# Side-chain replacements in a minibinder against a Streptomyces UspA domain

The target is a UspA domain-containing protein from Streptomyces, and the sequence used here may represent just one domain of it. Its binding site is formed by two helical segments and neighbouring loops, with hydrophobic side chains bordered by several arginines. The binder is a 66-residue miniprotein whose two helices are joined by an acidic loop.

Target sequence: MNEPLVVVWVGPSAPGRAVADWAAHEARLAGRPLRLVPAAGPEPVRDAALIVLDAGEAGRAPAAADRALVDATACPVVFVPAGLHVEALVRRSRDVTLGLDARRPADEAVGFAFAAARTRRLRLRAVHAWALPPRAAASLFGVPEDSRAAWEDQEVQMLSDTLRPWRARYPDVRVLEDVRLLPPARSLVAACHDSELVVLGRHPGQGSGAPARLLARQARRPVAVVPSPLAGRPGPRSAPSGRHGRESG

Starting binder: MDEELYSSIQSLAFSLSMFAYGFEKNNDDDDDDDDDDGFTPEDEEELLEEMIELMKRIIKYLKESK

This is the structural model for those sequences.
Amino acid sequence: MNEPLVVVWVGPSAPGRAVADWAAHEARLAGRPLRLVPAAGPEPVRDAALIVLDAGEAGRAPAAADRALVDATACPVVFVPAGLHVEALVRRSRDVTLGLDARRPADEAVGFAFAAARTRRLRLRAVHAWALPPRAAASLFGVPEDSRAAWEDQEVQMLSDTLRPWRARYPDVRVLEDVRLLPPARSLVAACHDSELVVLGRHPGQGSGAPARLLARQARRPVAVVPSPLAGRPGPRSAPSGRHGRESG
Amino acid sequence: MDEELYSSIQSLAFSLSMFAYGFEKNNDDDDDDDDDDGFTPEDEEELLEEMIELMKRIIKYLKESK
């Protein structure tokens, strides 16, 4: 019987204390074993529930092996910033934050964020950033307030519609639907102030996680990048709720 | 195919958003300490390299679609 692991991906030096502490905390929350795996080996960890990486220090490029891992893995990856005090993070945070494009939500990331919020007994803050249409954004005299309000209402409705089936599946998770007229990075940085964990999706063909890694450093919060699998839809949408763990058949 | 192209474009847009954020922050901070936070030239280079890689993937996808 293979137990899914929490894995710390270890570079040439030992993992930083923040990475190790966060990974140990996460392994306890999930009831999963923890393992350290050397990055120098070419091996992906096939039975990993989660891979934990050091977000690195300012001014240091990530190792090529870290970038290759993030690009190739089907497993969620969490970037943990250096210097993070995990006990303080847990004590002071109020949210798990999900960054999403409500037009094209990554189901695996949404489910991961709902499950993380439920396990932690925290509110889920779902951040949807939007922008004015290009012609309106170029207007020299601004946009009429009632036109802007109408577009904002459309974005609010779209986020609500996207989240509705998830809220039905996780009725015990409070959700803050956070629609922002800001660029996505500014929206997430602003939302991260009270976050224990930030969750982003990654669709096939996306990059190696540099923006997520830098967000983790900038916000001083762990950032999870949850890939969408190429082989269909695994995971949370098809799974029963945690409270219904006993087989009835 | 359209899903993978769209995903690469979305990832490029997010990387650009992060780059723009770092550029604006560096220009607004008068007393930024190199040891604290903010974006270094190496951080900016990392983002640009990822954007270049994503652009190469988009170009390759469009060539193979023909």
């Amino acid at each position: 019987m293979n137990e899914p692991l929490v894995v710390v991906w270890v570079g040439p030096s030992a993992p930083g204390r923040a990475v190790a502490d966060w990974a140990a905390h996460e392994a306890r929350l999930a009831g999963r074993p923890l393992r350290l795996v050397p990055a120098a080996g070419p091996e992906p960890v096939r039975d990993a529930a989660l891979i934990v990486l050091d977000a690195g220090e300012a001014g240091r490029a990530p190792a090529a092996a870290d970038r290759a891992l993030v690009d190739a893995t089907a497993c969620p990856v969490v970037f943990v910033p250096a210097g993070l005090h995990v006990e303080a993070l847990v004590r002071r945070s109020r949210d798990v934050t999900l960054g999403l494009d409500a037009r094209r939500p990554a189901d695996e990331a949404v489910g991961f964020a709902f499950a993380a919020a439920r396990t932690r007994r925290l509110r889920l803050r779902a951040v949807h950033a939007w922008a004015l249409p290009p012609r309106a954004a170029a207007s020299l005299f601004g946009v009429p307030e009632d036109s802007r309000a109408a577009w904002e209402d459309q974005e609010v409705q779209m986020l609500s519609d996207t989240l509705r089936p998830w809220r039905a599946r996780y009725p015990d998770v409070r959700v803050l639907e956070d629609v922002r007229l800001l660029p996505p990075a500014r929206s997430l940085v602003a939302a991260c102030h009270d976050s224990e964990l930030v969750v982003l999706g990654r669709h096939p063909g996306q990059g190696s996680g540099a923006p997520a890694r830098l967000l983790a450093r900038q916000a001083r919060r762990p950032v999870a990048v949850v890939p969408s699998p190429l082989a269909g839809r695994p995971g949370p949408r098809s799974a029963p709720s945690g409270r219904h763990g006993r087989e009835s058949g | 195919m359209d899903e993978e192209l769209y995903s690469s474009i979305q990832s490029l847009a997010f990387s650009l958003s992060m780059f723009a954020y770092g550029f604006e922050k560096n220009n607004d901070d008068d007393d930024d300490d190199d040891d604290d936070d903010g974006f270094t030239p190496e951080d900016e280079e990392e983002l640009l390299e990822e954007m270049i890689e994503l652009m190469k993937r988009i170009i390759k996808y469009l060539k193979e679609s023909k």

Nothing here is measured in a laboratory: structures and outcomes alike are computed predictions. In each round, a script makes replacements in the parent sequence, meaning the best design so far, and the variant is compared with that parent.

## The two helices and their connecting loop

In round 1, swap in Ser8Gln and Asp43Trp, and the binder is predicted to end up much weaker. In the parent, Ser8 on the first helix hydrogen-bonds to the backbone of target Gly205, while Asp43 on the second rests against target Leu214 and forms a salt bridge with target Arg217. Tryptophan adds bulk and cannot supply that negative charge, and glutamine may be too long for the serine's bond. The variant has no reliable modelled pose, so both explanations are tentative.

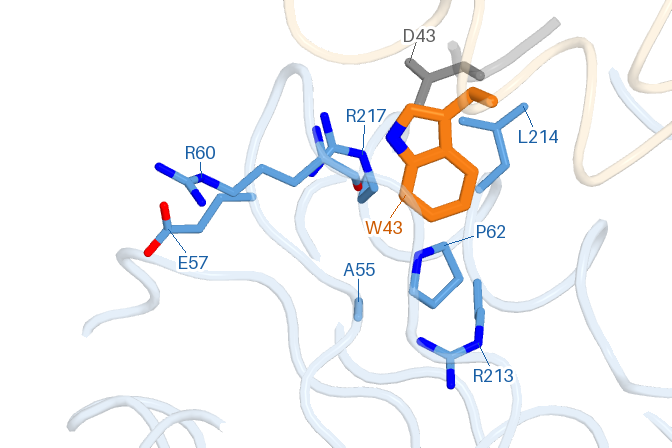
Asp43Trp near target Arg213, Leu214 and Arg217, with the old side chain in gray, the new one in orange and target residues in blue. The close-ups each come from a single predicted structure, whose polar contacts are dashed; the text counts only contacts that most of the models share.

Round 2 tests Ser7His, Met18Leu and Asp36Val, and the predicted verdict is neutral. On the first helix, His7 trades the serine's hydrogen bond to target Arg104 for packing and a hydrogen bond with target His203. Leu18 meets target Ala185 and Pro211 but loses the methionine's reach to Leu214 and Leu215. Loop position 36 gives up only a marginal contact with target Arg220. Gains and losses may cancel, and the parent sequence is retained.

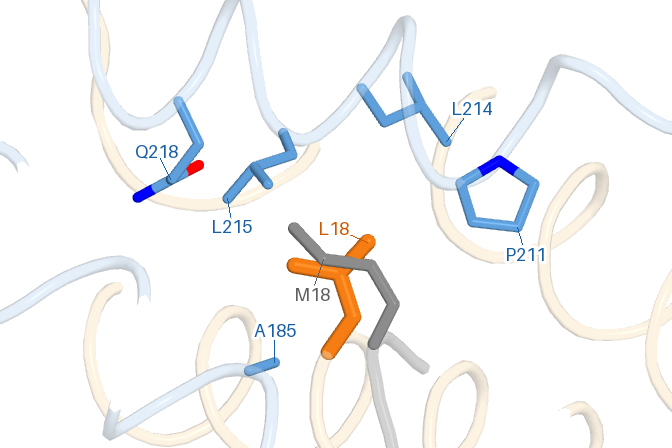
Met18Leu among target Ala185, Pro211, Leu214 and Leu215.

In round 3, the Ser17Tyr and Glu50Arg variant's predicted affinity falls sharply. The parent's Ser17, on the first helix, bonds to the backbone of target Ala185. Glu50, on the second, accepts hydrogen bonds from target Ser208 and the backbone of Ala210. Arginine is a donor and cannot take over that role, while tyrosine is far larger than serine. Either could be responsible, and no dependable pose emerges to distinguish them.

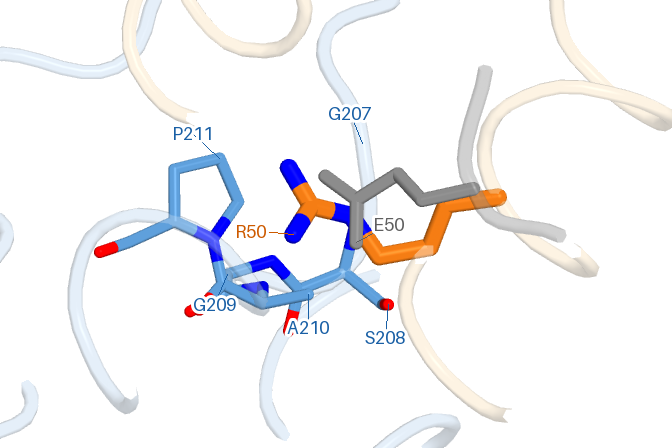
Glu50Arg beside target residues Gly207 to Pro211, with the variant laid onto the earlier design's pose.

Under Glu3Leu, Tyr21Asp and Asp36Leu in round 4, modelled binding is worse. The variant cannot be placed with confidence, but leucine cannot reproduce the salt bridge from binder Glu3 to target Arg104. Aspartate also lacks the broad ring that Tyr21, on the first helix, lays against target Arg186, Val189 and Gln218. These seem likelier causes than the change at the peripheral Asp36.

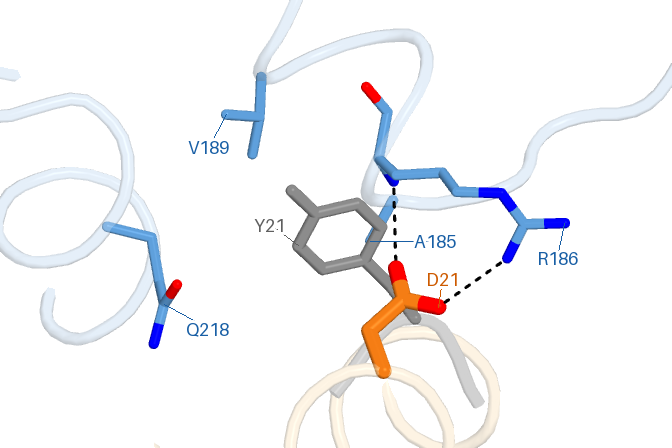
Tyr21Asp beside target Ala185, Arg186, Val189 and Gln218.

Under Phe39His and Glu49Asp in round 5, predicted affinity goes down. The parent's loop residue Phe39 lies against target Leu214 and Gln218, and Glu49 on the second helix pairs with target Arg67. A more polar ring may suit the leucine less well, and a shorter acid may struggle to reach the arginine, although the pose is too uncertain to confirm either.

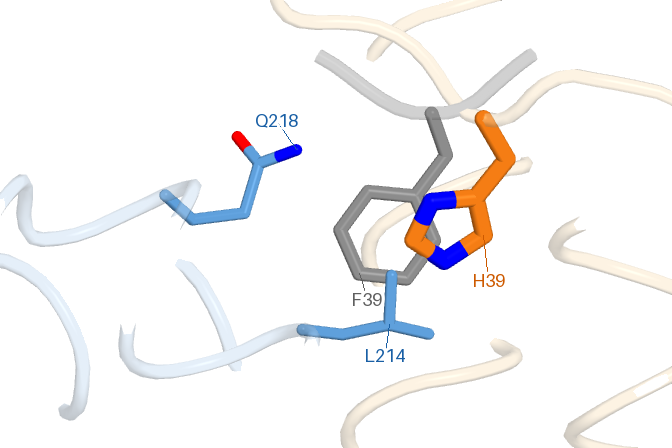
Phe39His next to target Leu214 and Gln218.

## The acidic contacts and the start of the first helix

In round 6, swap in Ser7His and Glu46Thr, and the binder is expected to be weaker. Glu46, on the parent's second helix, touches target Pro62 and Ala210 and forms a salt bridge with Arg213, which short, neutral threonine cannot do. Since His7 is tolerated in round 2, suspicion falls on position 46, though the variant yields no trustworthy pose.

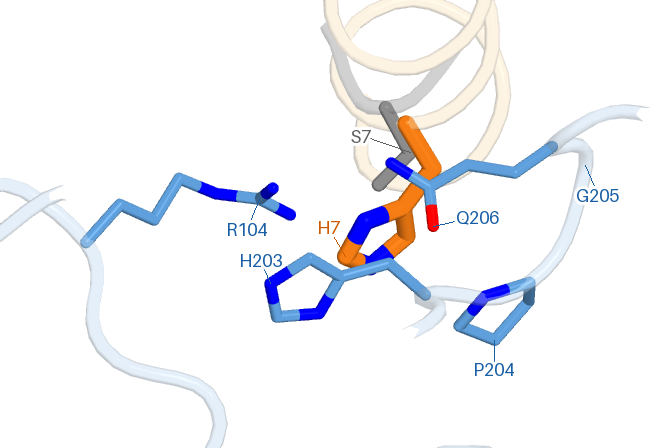
Ser7His near target Arg104, His203 and Gln206, with the variant laid onto the earlier design's pose.

Round 7 pairs Glu3Asp with Ser7His, and the predicted verdict is a gain. Asp3 keeps the salt bridge to target Arg104, while the backbone hydrogen bond to that arginine now comes from binder Met1 instead of position 3. His7 gives up the serine's hydrogen bond but sets its ring against target Arg104 and His203. The added packing plausibly helps, but the mixed results with His7 suggest that its value depends on the accompanying replacements. This variant becomes the parent sequence.

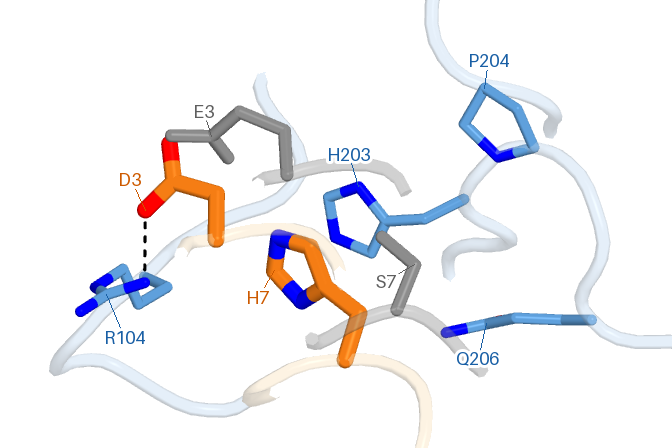
Ser7His and Glu3Asp near target Arg104, His203, Pro204 and Gln206.

In round 8, the Asp3Met and Asp37Gln variant's computed affinity decreases. Met3 still touches target Arg104 but cannot pair with its charge. In the loop, Gln37 gains contact with target Ala58 and a backbone hydrogen bond to Gln218, where aspartate only grazes the surface. The lost salt bridge is a plausible cause, consistent with the result for Leu3 in round 4.

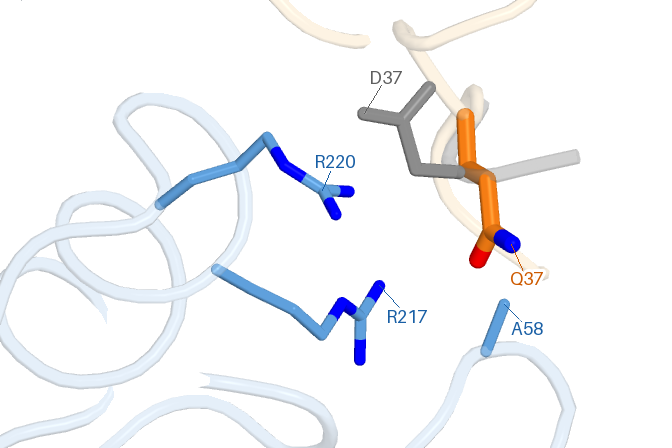
Asp37Gln near target Ala58, Arg217 and Arg220.

## The middle of the first helix and the loop

Under Met18Leu and Tyr21Leu in round 9, binding is predicted to be worse. Leu18 again loses target Leu214 and Leu215, and Leu21 keeps target Val189 while losing Arg186 and Gln218. Both remain hydrophobic but cover less of the site. As Leu18 is tolerated in round 2, the missing tyrosine is the stronger suspect.

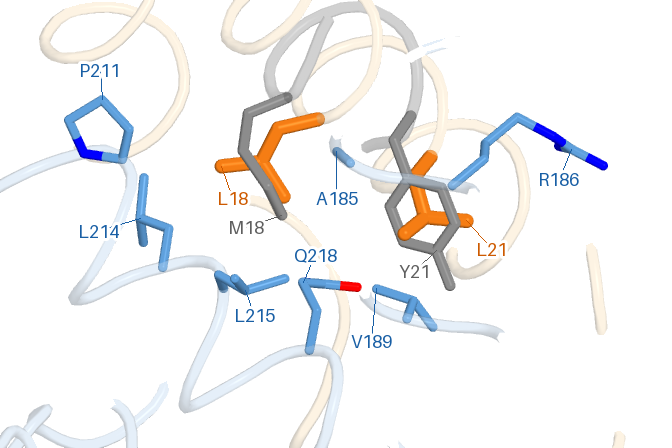
Met18Leu and Tyr21Leu against target Arg186, Val189, Pro211, Leu214, Leu215 and Gln218.

Under Ala20Val and Tyr21Leu in round 10, modelled affinity goes down. Position 20 makes no lasting contact with the target as either residue. Leu21 reaches target Val189 and Gln218 but not Arg186, which again points to the value of the ring. Valine is also a poorer helix former than alanine and may contribute indirectly.

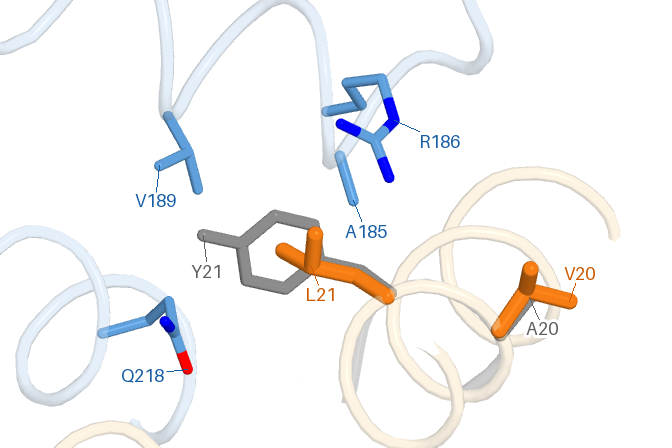
Tyr21Leu and Ala20Val near target Ala185, Arg186, Val189 and Gln218.

In round 11, swap in Ala13Asn and Asp37Val, and the binder is predicted to end up stronger. On the first helix, position 13 exchanges packing against target Ala131 for a faint contact with Pro184. Val37 has no persistent partner in this model, whereas aspartate brushes target Gln218. These contacts do not explain the improvement. Both replacements pass into the parent sequence.

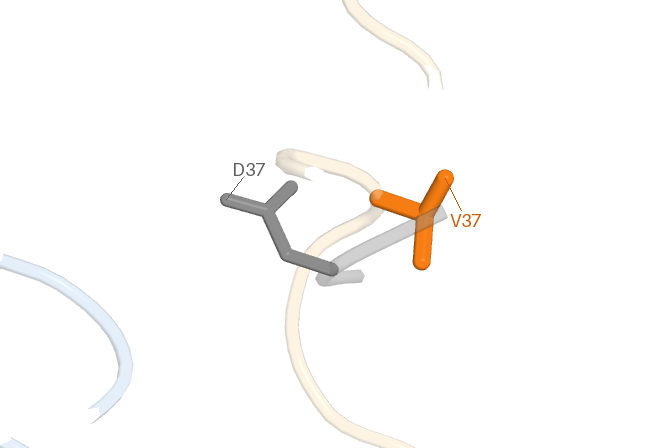
Asp37Val, with the old binder laid onto the new pose and no target residue close enough to be drawn.

Round 12 combines Ser17Ala with Glu24Arg, and the predicted verdict is a loss. Without its hydroxyl, position 17 loses the hydrogen bond to the backbone of target Ala185, along with most of its packing there. Further along the helix, Arg24 places a positive charge beside target Arg186, where glutamate forms a salt bridge. Both changes are chemically unfavorable, and their effects cannot be separated.

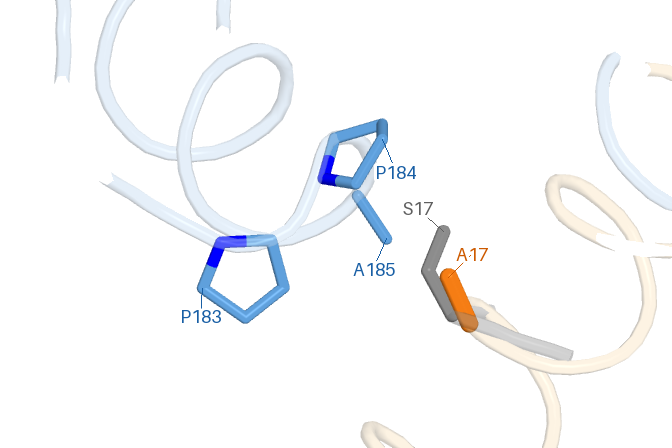
Ser17Ala beside target Pro183, Pro184 and Ala185.

In round 13, the His7Gly and Ser17Tyr variant's expected affinity decreases. Glycine removes the packing on target Arg104 and His203 and the hydrogen bond to the latter, and may also loosen the helix. Tyr17 lies against target Leu182, giving up the serine's contacts with Pro184 and Ala185. Together with rounds 3 and 12, this suggests that position 17 suits a small hydrogen-bond donor.

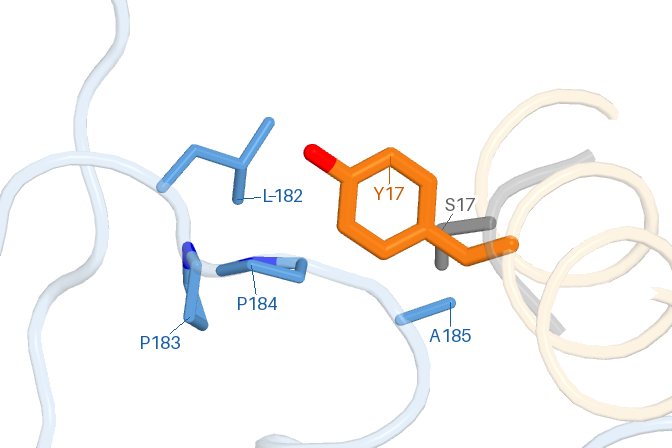
Ser17Tyr beside target residues Leu182 to Ala185.

## The contacts around target Gln206 and Arg186

Under Ser11Ala, Gly38Lys and Leu54Asn in round 14, predicted binding is better. Ala11 packs against target Gln206 in place of the serine's hydrogen bond, while Asn54 on the second helix largely withdraws from the same residue. In the loop, Lys38 skims target Arg217, much as glycine skims Gln218. Elsewhere, binder Gln10 gains packing and a backbone hydrogen bond with target Trp130, and Asn13 settles against target Pro184. A subtly altered seating of the first helix may explain the gain, but no single replacement can be credited. All three enter the parent sequence.

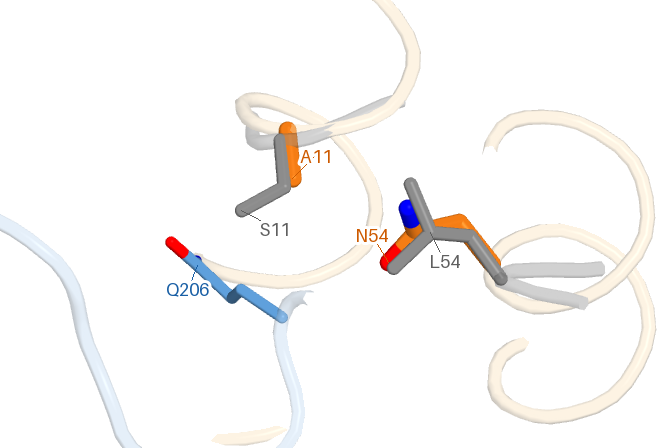
Ser11Ala and Leu54Asn beside target Gln206.

Under Tyr21Leu and Asp36Val in round 15, computed affinity goes down. Leu21 touches target Ala185 and Val189 but loses Arg186 and Gln218, while Val36 adds only a glancing contact with target Arg220. Binder Gln10 and Phe14 also lose target Trp130, so the disturbance appears to extend along the helix.

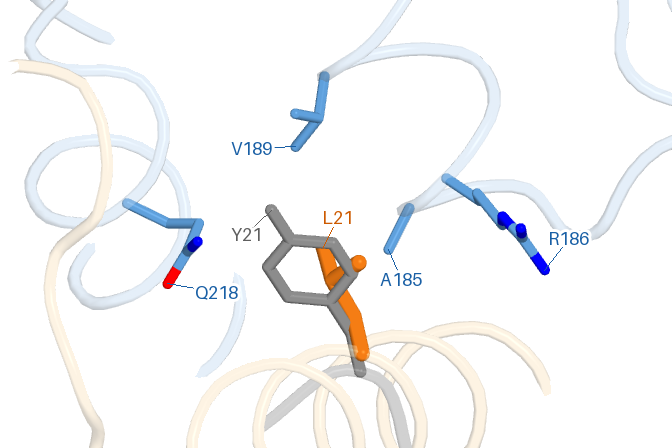
Tyr21Leu near target Ala185, Arg186, Val189 and Gln218.

In round 16, swap in Tyr21Arg and Glu24Gln, and the binder is predicted to become far weaker. Arg21 still lies against target Arg186 and Val189, but loses Gln218 and brings a positive charge next to an arginine. Neutral Gln24 cannot maintain the salt bridge to that same target residue. The two changes probably compound one another, and the binder again loses its contacts with target Trp130.

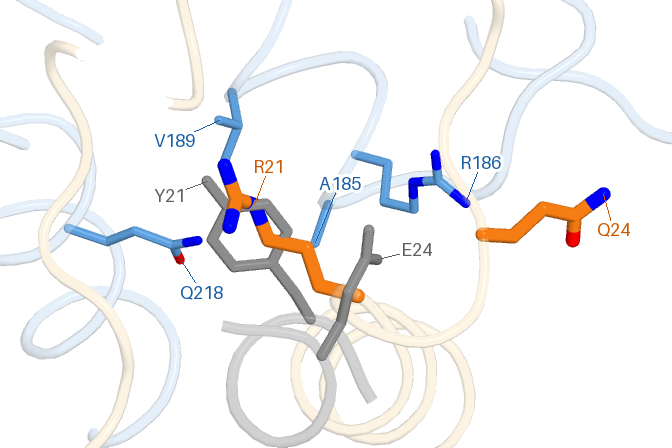
Tyr21Arg and Glu24Gln near target Arg186, Val189 and Gln218.

Round 17 brings together Met18Leu, Tyr21Leu and Gly22Met, and the predicted verdict is a loss. Here both leucines keep the target partners of the residues they replace, and Met22 reaches target Leu214, which glycine does not. Local contacts therefore do not account for the result. The leucines may fit the same surface less well, and binder Gln10 and Phe14 once more lose target Trp130. The parent sequence is retained.

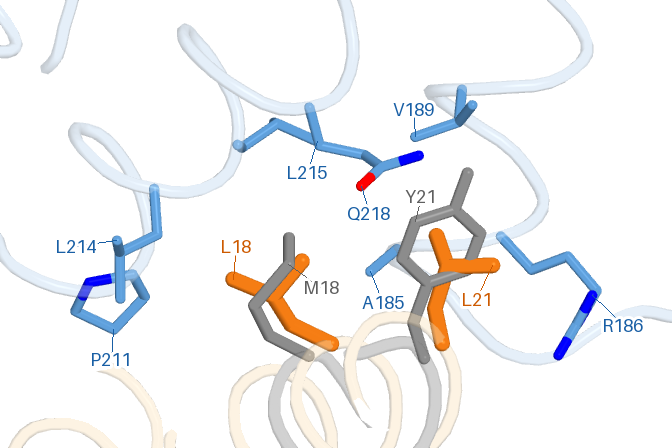
Met18Leu and Tyr21Leu among target Ala185, Arg186, Val189, Pro211, Leu214, Leu215 and Gln218.

## The interface as a whole

The best design is the round 14 variant, which carries Glu3Asp, Ser7His, Ser11Ala, Ala13Asn, Asp37Val, Gly38Lys and Leu54Asn. It is predicted to bind far better than the starting design, and its interface is modelled with confidence.

Final binder: MDDELYHSIQALNFSLSMFAYGFEKNNDDDDDDDDDVKFTPEDEEELLEEMIENMKRIIKYLKESK

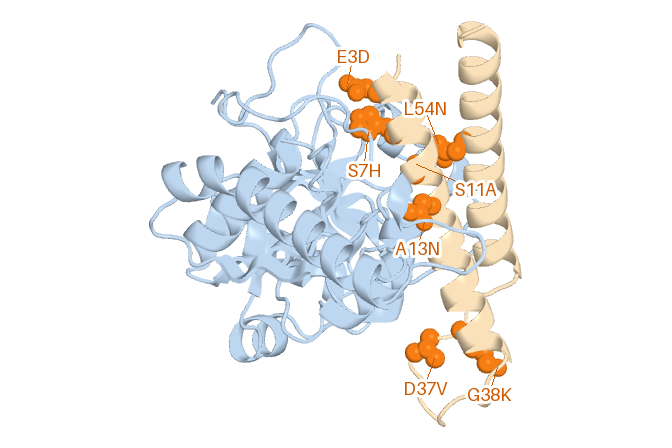
The whole final complex, with the target in pale blue, the binder in pale orange and side chains that differ from the start as orange spheres.

The predictions favor a hydrophobic center on the binder's first helix. Phe14, never itself replaced, packs against target Trp130, Leu188, Leu200, Pro211 and Ala212. Met18 covers target Ala185, Pro211, Leu214 and Leu215, and Tyr21 spans target Arg186, Val189 and Gln218. Every variant lacking that tyrosine is predicted to bind less well, although each carries other replacements too. Binder Phe39 and Leu47 complete the packing around target Leu214.

Around this center, the predictions favor acids at binder positions 3, 24, 43 and 46, facing target Arg104, Arg186, Arg217 and Arg213 respectively. They also favor Ser17 and Glu50 for hydrogen bonds to the target backbone, with His7 against target His203, a small Ala11 against target Gln206, and Gln10 reaching target Asp101 and Trp130. Loop positions 36 to 38 contribute little direct contact and appear more tolerant. The changes to avoid, on these predictions, are removing or reversing the acidic charges that face the arginines, placing a bulky residue at position 17, and exchanging the ring at position 21 for a smaller or charged side chain.